The binder in this exercise, a nanobody, covers the strands of a DUF5953 family protein from Archangiaceae, along with neighbouring loops and the edge of a helix. The surface mixes hydrophobic, polar and charged side chains.

Target: MTATSRSLSLVAYAPALTRDDGRPLTIVHGMERAFPGLHLGWMISEEGQRIPLQERDAFVSRERKDGGFPLLRNGDDRFRVTVTGWERPAGTSPGGQAQFEVHANLPLNVGGMAAADVLEAVGEGARAFWGHVDPGGRSTP

Starting nanobody: EVQLVESGGGVVQPGGSLRLSCVASRIPYIFNANAWYRQTPGNQRDWLATIINGFKISYADSVKGRFTVSRDNAKNTVYLQMNSLRPEDTALYYCRDFTTPYWGQGTLVTVSS

Predicted complex (target, then binder):
């Protein structure tokens, strides 16, 4: 079946992560508050498998070995919401400074106001100083 | 709408090389977590390689040392370099973005004498 749902992609740019940074968890909680019923309780493994997280908040709160937090998703394959983030080290980012990039994807069919609220929660939780939103899927005529 | 489009497949002899490309159907597009898979008739898609954030790379054991995944941000392309190809590498090859549930049409690789 060809893909017919529309989605939005957000990239937010924020100050570099610190060791005990609470922003990853703030982002996740913000997204869930902005969209009742959303639960980002799974991660996507390196092989693309959906892995349930038994202690999601604790998992997200742990120090990130590779400069970010894992690719998280909800449990619904037809209305997939994802969020991930990573730190680009100094010398690899625009401007030469380390930055925290957060990428979120959500379907447009969750409603325009809900989508805007989720995207705002991501930007606020990241303390983003810049970002952009792009269509991720196609319109259905 | 944005889809990932695979290309670069073809017919090659054993021991040969091919480079597959994965591009977005529309620009701008932002790569996040991308992977390559392959599928033979009657079988599940097999995971081959993943590249996250342009630098976190992992491979399935069956292709480690022979295949290399990479990303060129200037060209908005994810690549799969395939060396030392064998007849058992014959398959339809797919690129994915883990943030979407969709699969493309794939690109066919045939390794035969």
């Amino acid at each position: 079946m060809t893909a017919t749902s529309r989605s939005l992609s957000l990239v937010a740019y924020a100050p570099a992560l610190t060791r005990d940074d609470g922003r990853p968890l703030t982002i996740v909680h913000g997204m869930e508050r902005a969209f009742p019923g959303l639960h980002l309780g799974w991660m996507i493994s390196e092989e693309g498998q959906r892995i349930p997280l038994q202690e999601r908040d604790a998992f997200v709160s742990r120090e990130r070995k590779d400069g970010g937090f894992p690719l998280l998703r909800n449990g619904d394959d037809r209305f997939r919401v994802t969020v991930t983030g990573w730190e680009r080290p100094a010398g690899t980012s625009p401007g030469g400074q380390a930055q925290f990039e957060v990428h979120a994807n959500l379907p447009l069919n969750v409603g325009g106001m809900a989508a805007a609220d989720v995207l705002e929660a991501v930007g606020e939780g990241a303390r983003a100083f810049w970002g952009h939103v792009d269509p991720g899927g196609r319109s259905t005529p | 709408e944005v889809q990932l489009v695979e290309s670069g497949g073809g017919v090659v002899q054993p021991g040969g090389s091919l480079r597959l490309s994965c591009v977005a159907s529309r620009i701008p597009y932002i790569f996040n977590a991308n992977a390559w898979y392959r599928q033979t008739p009657g079988n599940q898609r097999d995971w081959l390689a993943t590249i996250i954030n342009g630098f976190k790379i992992s491979y399935a054991d069956s292709v480690k040392g022979r295949f290399t995944v990479s990303r060129d941000n200037a060209k908005n392309t994810v690549y799969l370099q395939m060396n030392s190809l064998r007849p058992e590498d014959t398959a339809l090859y797919y690129c994915r973005d883990f943030t979407t549930p969709y699969w493309g049409q794939g690109t066919l690789v045939t390794v035969s004498s």

Numbering runs sequentially along each chain rather than by an antibody scheme, and mutations are always in the binder. All structures, and all verdicts on binding, come from computation rather than measurement. Each mutant is built from and compared with the baseline, the best design so far.

## Positions 58 and 98

Binder S58, in CDR2, hydrogen-bonds to target E46. F98, in CDR3, rests against target I44, E46, G48 and L71, and its backbone bonds to target R80. Is a mutant with S to N at position 58 and F to N at position 98 worth ordering?

No, predicted binding drops sharply, and the baseline stays. The mutant cannot be placed reliably on the target. Replacing a well-packed ring with a small polar group is the likelier cause, though neither mutation is tested alone.

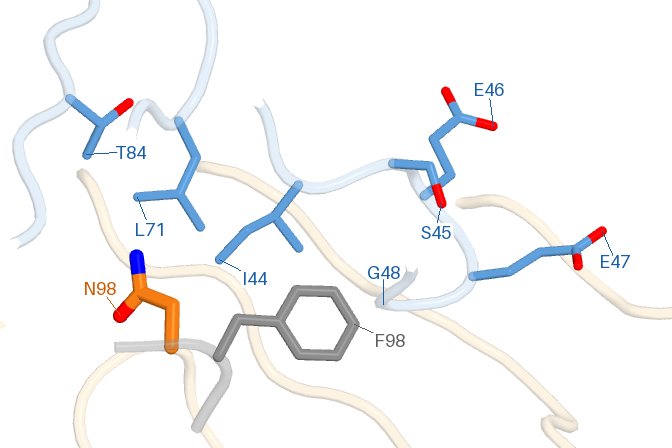
F to N at position 98, laid onto the baseline pose near target I44, E46 and L71, with the old side chain gray, the new one orange and target residues blue. Here and below, any dashes link polar atoms that lie close in one sampled model; only those that persist from model to model count as bonds in the text.

## Positions 28 and 102

Binder P28, in CDR1, grazes target D134, while Y102, in CDR3, lies against target A3. Would P to Y at position 28 with Y to I at position 102 weaken or strengthen binding?

Weaken it, according to the prediction. Neither new residue keeps a steady hold on the target. Lost packing or the loss of proline's stiffness could be responsible.

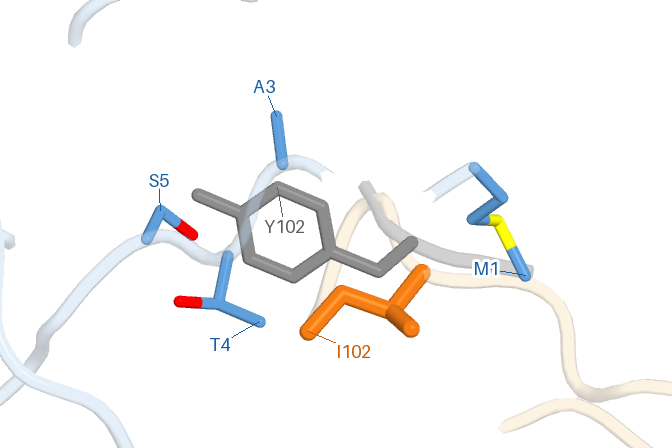
Y to I at position 102, with target M1, A3, T4 and S5.

## Position 100

Binder T100, in CDR3, makes a backbone hydrogen bond to target R80. What does T to G at position 100 do to binding?

Predicted binding becomes weaker. The backbone bond survives, but binder F98 loses target L71. Glycine probably loosens the loop that positions the ring.

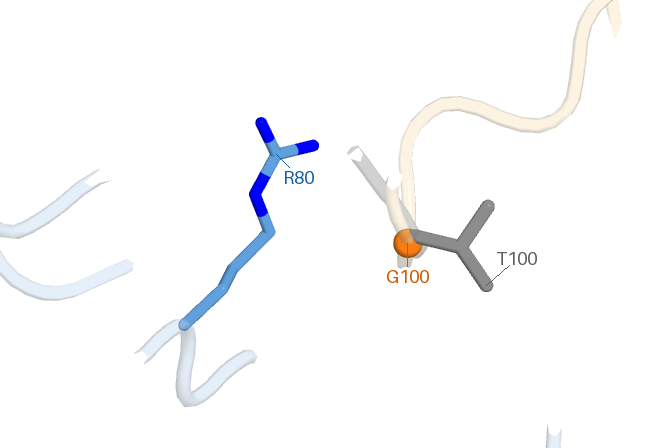
T to G at position 100, with target R80.

## Positions 56 and 101

Binder K56, in CDR2, forms a salt bridge with target D66. P101, in CDR3, only brushes target D77 and R80. Does K to R at position 56 with P to D at position 101 bind better or worse?

Better, by prediction, and both mutations enter the baseline. D101 packs against target R80 and forms a salt bridge with it, while R56 gives up the old bridge and merely skims target K65, D66 and P70. Binder R96 gains a hydrogen bond to the backbone of target G48, and T99 reaches target L71, though binder N32 and T100 lose hydrogen bonds. The new charge pair is a plausible explanation, but it is not isolated here.

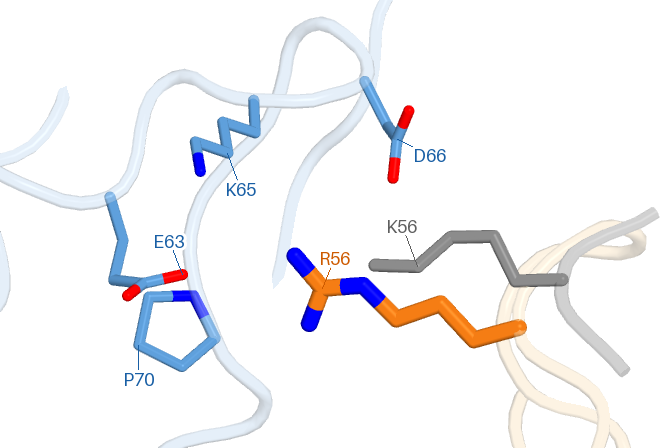
K to R at position 56, with target E63, K65, D66 and P70.

## Positions 55 and 101

Binder F55, in CDR2, leans on target D66 and W86, and D101 pairs with target R80. Would F to I at position 55 with D to R at position 101 make a weaker or a stronger binder?

Much weaker, the model suggests, and no dependable pose emerges. An arginine facing target R80 should turn attraction into repulsion, and losing the ring beside target W86 may add to the damage.

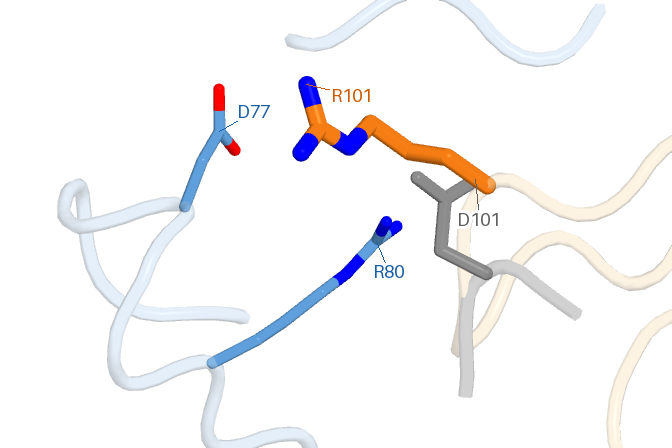
D to R at position 101, with target D77 and R80.

## Positions 32 and 54

Binder N32, in CDR1, sits against target H103, now without a hydrogen bond. G54, in CDR2, has no lasting target contact. What follows from N to A at position 32 with G to P at position 54?

Computed binding becomes stronger, and both are carried forward. A32 still meets target H103, P54 stays clear of the target, and binder T99 loses target L71. These contacts do not explain the gain. Alanine may remove an unsatisfied polar group, or proline may steady CDR2.

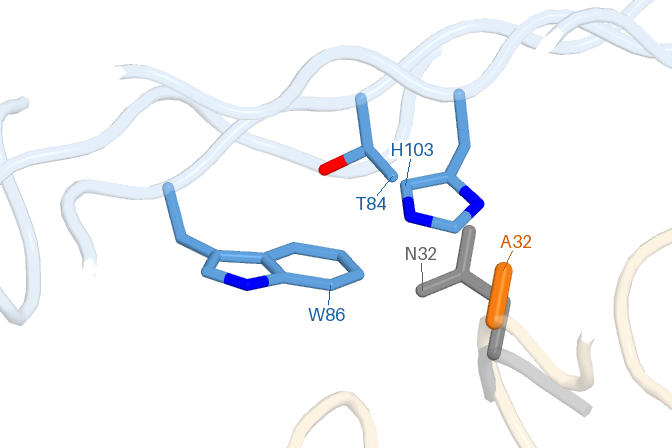
N to A at position 32, with target T84, W86 and H103.

## Positions 33 and 101

Binder A33, in CDR1, just reaches target L71, and D101 holds its salt bridge to target R80. Would you order A to M at position 33 with D to Y at position 101 in place of the baseline?

Better not, since predicted binding falls. M33 packs against target I44 and L71, but Y101 touches target R80 without a charge to pair with it. The pose shifts, separating binder I30 from target V11 and A32 from target H103. The lost salt bridge may outweigh the added packing.

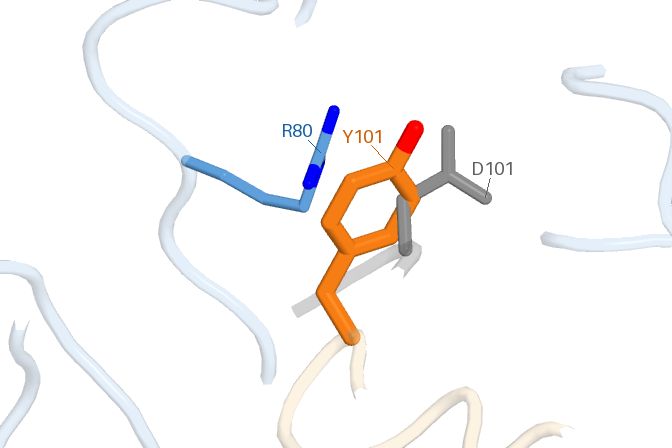
D to Y at position 101, with target R80.

## Positions 29 and 53

Binder Y29, in CDR1, grazes target D134, and N53, in CDR2, rests on target W86. Would Y to F at position 29 with N to P at position 53 loosen or tighten binding?

The prediction says loosen. Both new residues keep the old contacts, while the pose moves and binder T99 gains a backbone bond to target T82. The contacts leave the loss unexplained, but a proline directly before binder P54 could strain the loop.

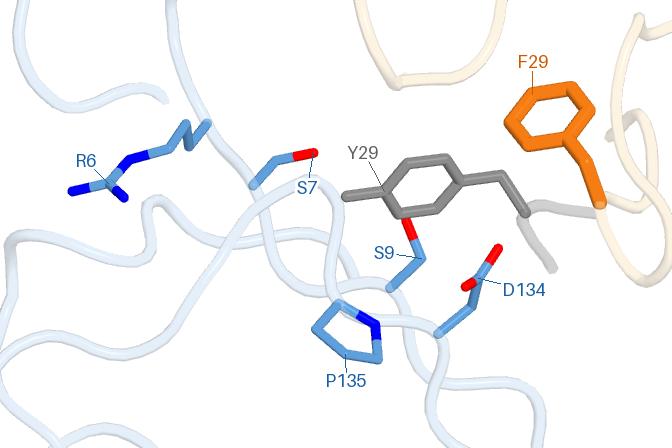
Y to F at position 29, with target S7, S9, D134 and P135.

## Position 29

Binder Y29 has only that faint contact with target D134. What is the effect of Y to T at position 29?

Predicted binding is essentially unchanged, so the baseline stands. T29 brushes the same residue. The ring appears dispensable, which casts more suspicion on the proline in the previous mutant.

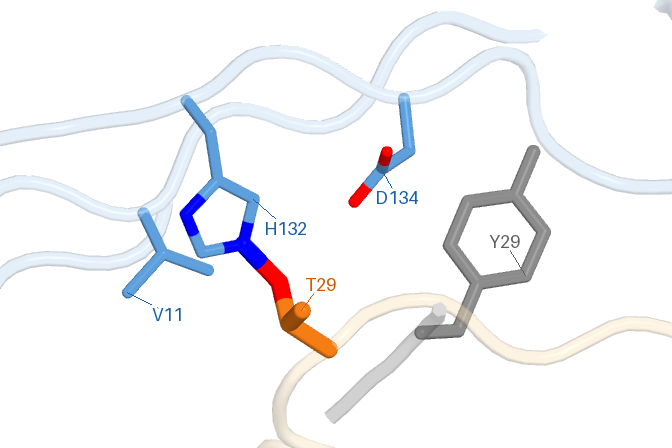
Y to T at position 29, with the baseline binder laid onto the mutant's pose near target V11, H132 and D134.

## Position 101

Binder D101 both packs against and pairs with target R80. Does D to Y at position 101, on its own, bind better or worse?

Far worse, in the computation. Y101 keeps the packing but loses the salt bridge, and the pose shifts, bringing binder Y102 against target G137. This single mutation supports the value of an acid here. It also suggests that methionine at position 33 softens the loss when the two come together.

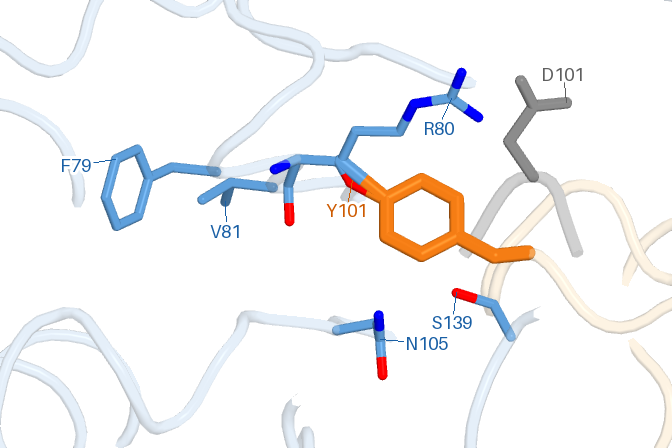
D to Y at position 101, with target F79, R80, V81 and N105.

## Positions 30 and 53

Binder I30, in CDR1, packs against target V11 and H103, and N53 against target W86. Would I to A at position 30 with N to P at position 53 give weaker or stronger binding?

Weaker binding is expected. A30 hardly reaches its partners, while P53 stays on target W86 and binder T99 again bonds to target T82. Reduced packing may matter, but both mutants carrying P53 fall behind, so the proline remains a suspect.

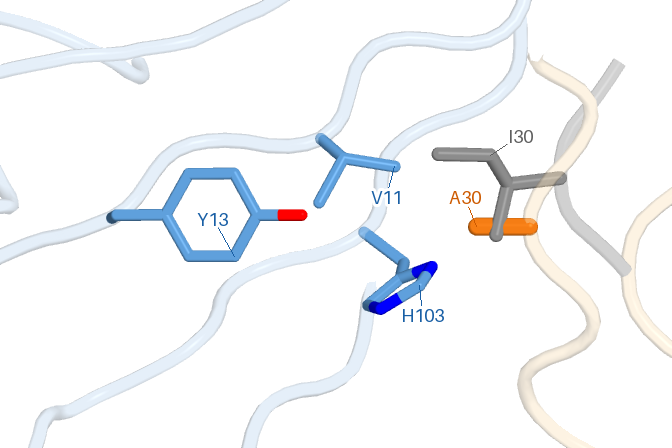
I to A at position 30, with target V11, Y13 and H103.

## Position 96

Binder R96, in CDR3, now only lightly touches target E47 and G48. How does R to Q at position 96 affect binding?

Modelled binding weakens. Q96 makes no steady target contact. Even without a salt bridge, the arginine's charge may suit the acidic target loop containing E46 and E47.

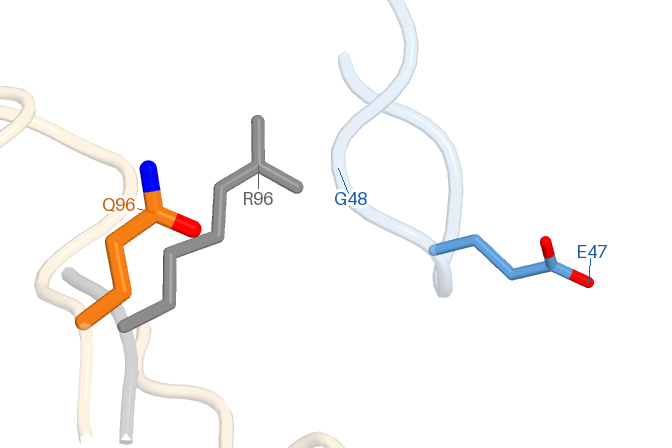
R to Q at position 96, with target E47 and G48.

## Positions 30 and 102

Binder I30 lies against target V11 and H103, whereas Y102 has no stable target contact in this baseline. Is I to E at position 30 with Y to G at position 102 a better or a worse one to order?

Neither, as predicted binding is about the same, and the baseline is kept. E30 retains target V11 but loses H103, and G102 stays unengaged. Unless their effects cancel, both positions seem tolerant.

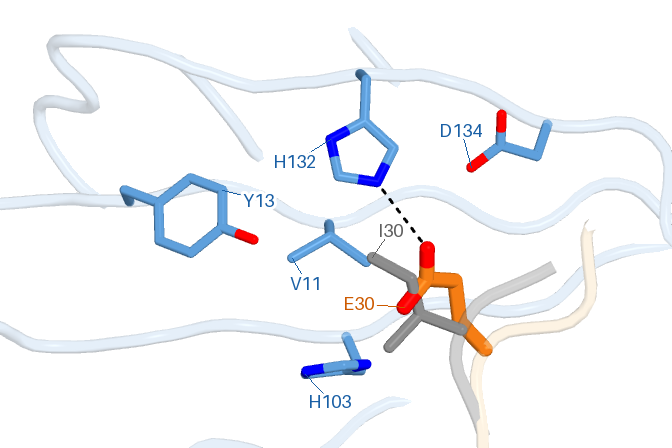
I to E at position 30, with target V11, Y13, H103 and H132.

## Position 96 again

Binder R96 sits at the fringe of target E47 and G48. Would R to P at position 96 bind more weakly or more strongly?

More weakly, the prediction indicates. P96 loses those contacts, although binder R56 settles against target D66. Proline may disturb the backbone, but glutamine also does worse, so the missing charge or reach is the simpler shared explanation.

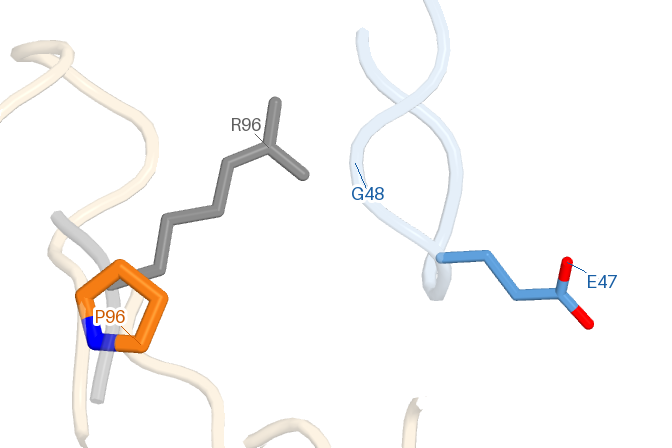
R to P at position 96, with target E47 and G48.

## Position 33

Binder A33 is in slight contact with target L71. What consequence does A to Y at position 33 have?

Predicted binding becomes stronger, and this mutant is the new baseline. Y33 packs against target L71 and hydrogen-bonds to its backbone. As the pose shifts, binder P28 gains target H132, F98 gains E47, and T99 regains L71. Binder I30, A32 and W47 lose packing on target V11, H103 and E46, respectively. Tyrosine probably suits this spot because its ring covers the leucine while its hydroxyl can reach a polar partner.

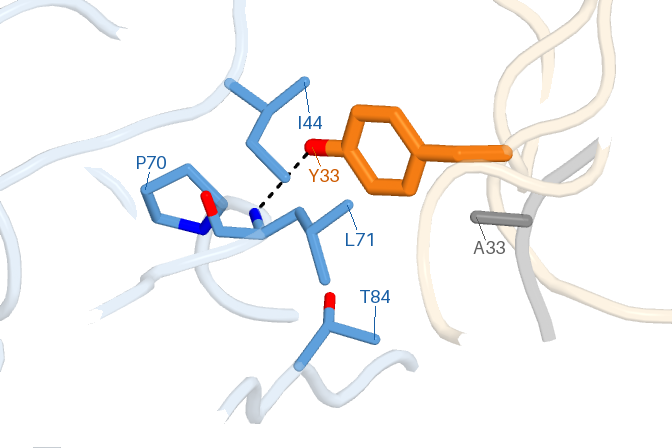
A to Y at position 33, with target I44, P70, L71 and T84.

## Positions 28 and 32

Binder P28 now rests on target H132, and A32 on target W86. Should you order P to L at position 28 with A to R at position 32?

No, computed binding drops, and the baseline holds. L28 has no steady contact, while R32 remains against target W86. The pose shifts, and binder F98, T99 and T100 lose contacts with target E47, R80 and N105, respectively. A bulky arginine may displace the binder, or CDR1 may need its proline.

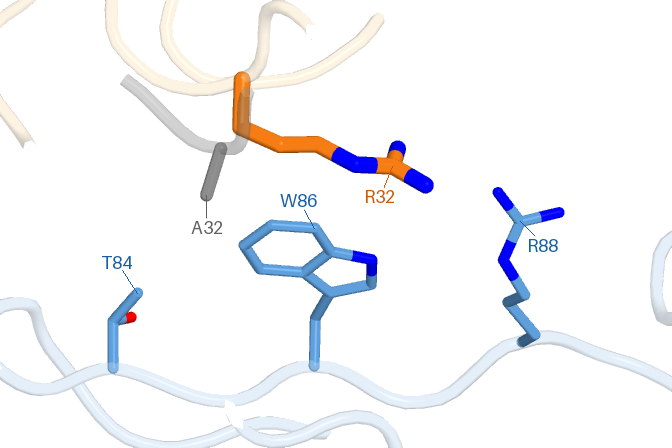
A to R at position 32, with target T84, W86 and R88.

## What the target wants

The best design carries N to A at position 32, A to Y at 33, G to P at 54, K to R at 56 and P to D at 101. It is predicted to bind far better than the start, with moderate confidence in the modelled interface.

Final nanobody: EVQLVESGGGVVQPGGSLRLSCVASRIPYIFAYNAWYRQTPGNQRDWLATIINPFRISYADSVKGRFTVSRDNAKNTVYLQMNSLRPEDTALYYCRDFTTDYWGQGTLVTVSS

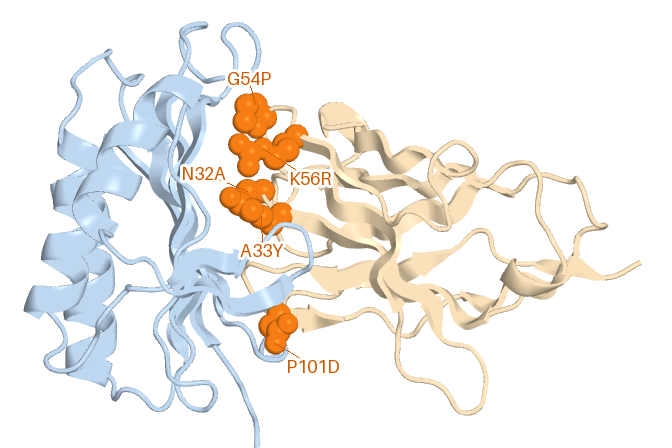
The whole final complex, target pale blue and binder pale orange, with side chains changed from the start as orange spheres.

The predictions favor tyrosine at binder position 33 against target L71, and an acid at 101 beside target R80, although the final model shows packing there without the earlier salt bridge. They support keeping R96 near the acidic loop, T100 to shape CDR3, and probably the F98 ring against target I44. That acidic loop also takes hydrogen bonds from binder Y37, W47, T50 and S58, and binder R56 ends in a salt bridge with target E46.

On evidence from paired mutations only, the predictions lean toward a small residue at binder position 32, prolines at 28 and 54, and keeping N53 and F55. Position 29, and perhaps 30 and 102, look forgiving in the pose where their neutral mutants are tested. The changes to avoid are tyrosine or a positive charge at 101, glycine at 100, loss of the arginine at 96, and probably proline at 53 or a small polar residue at 98.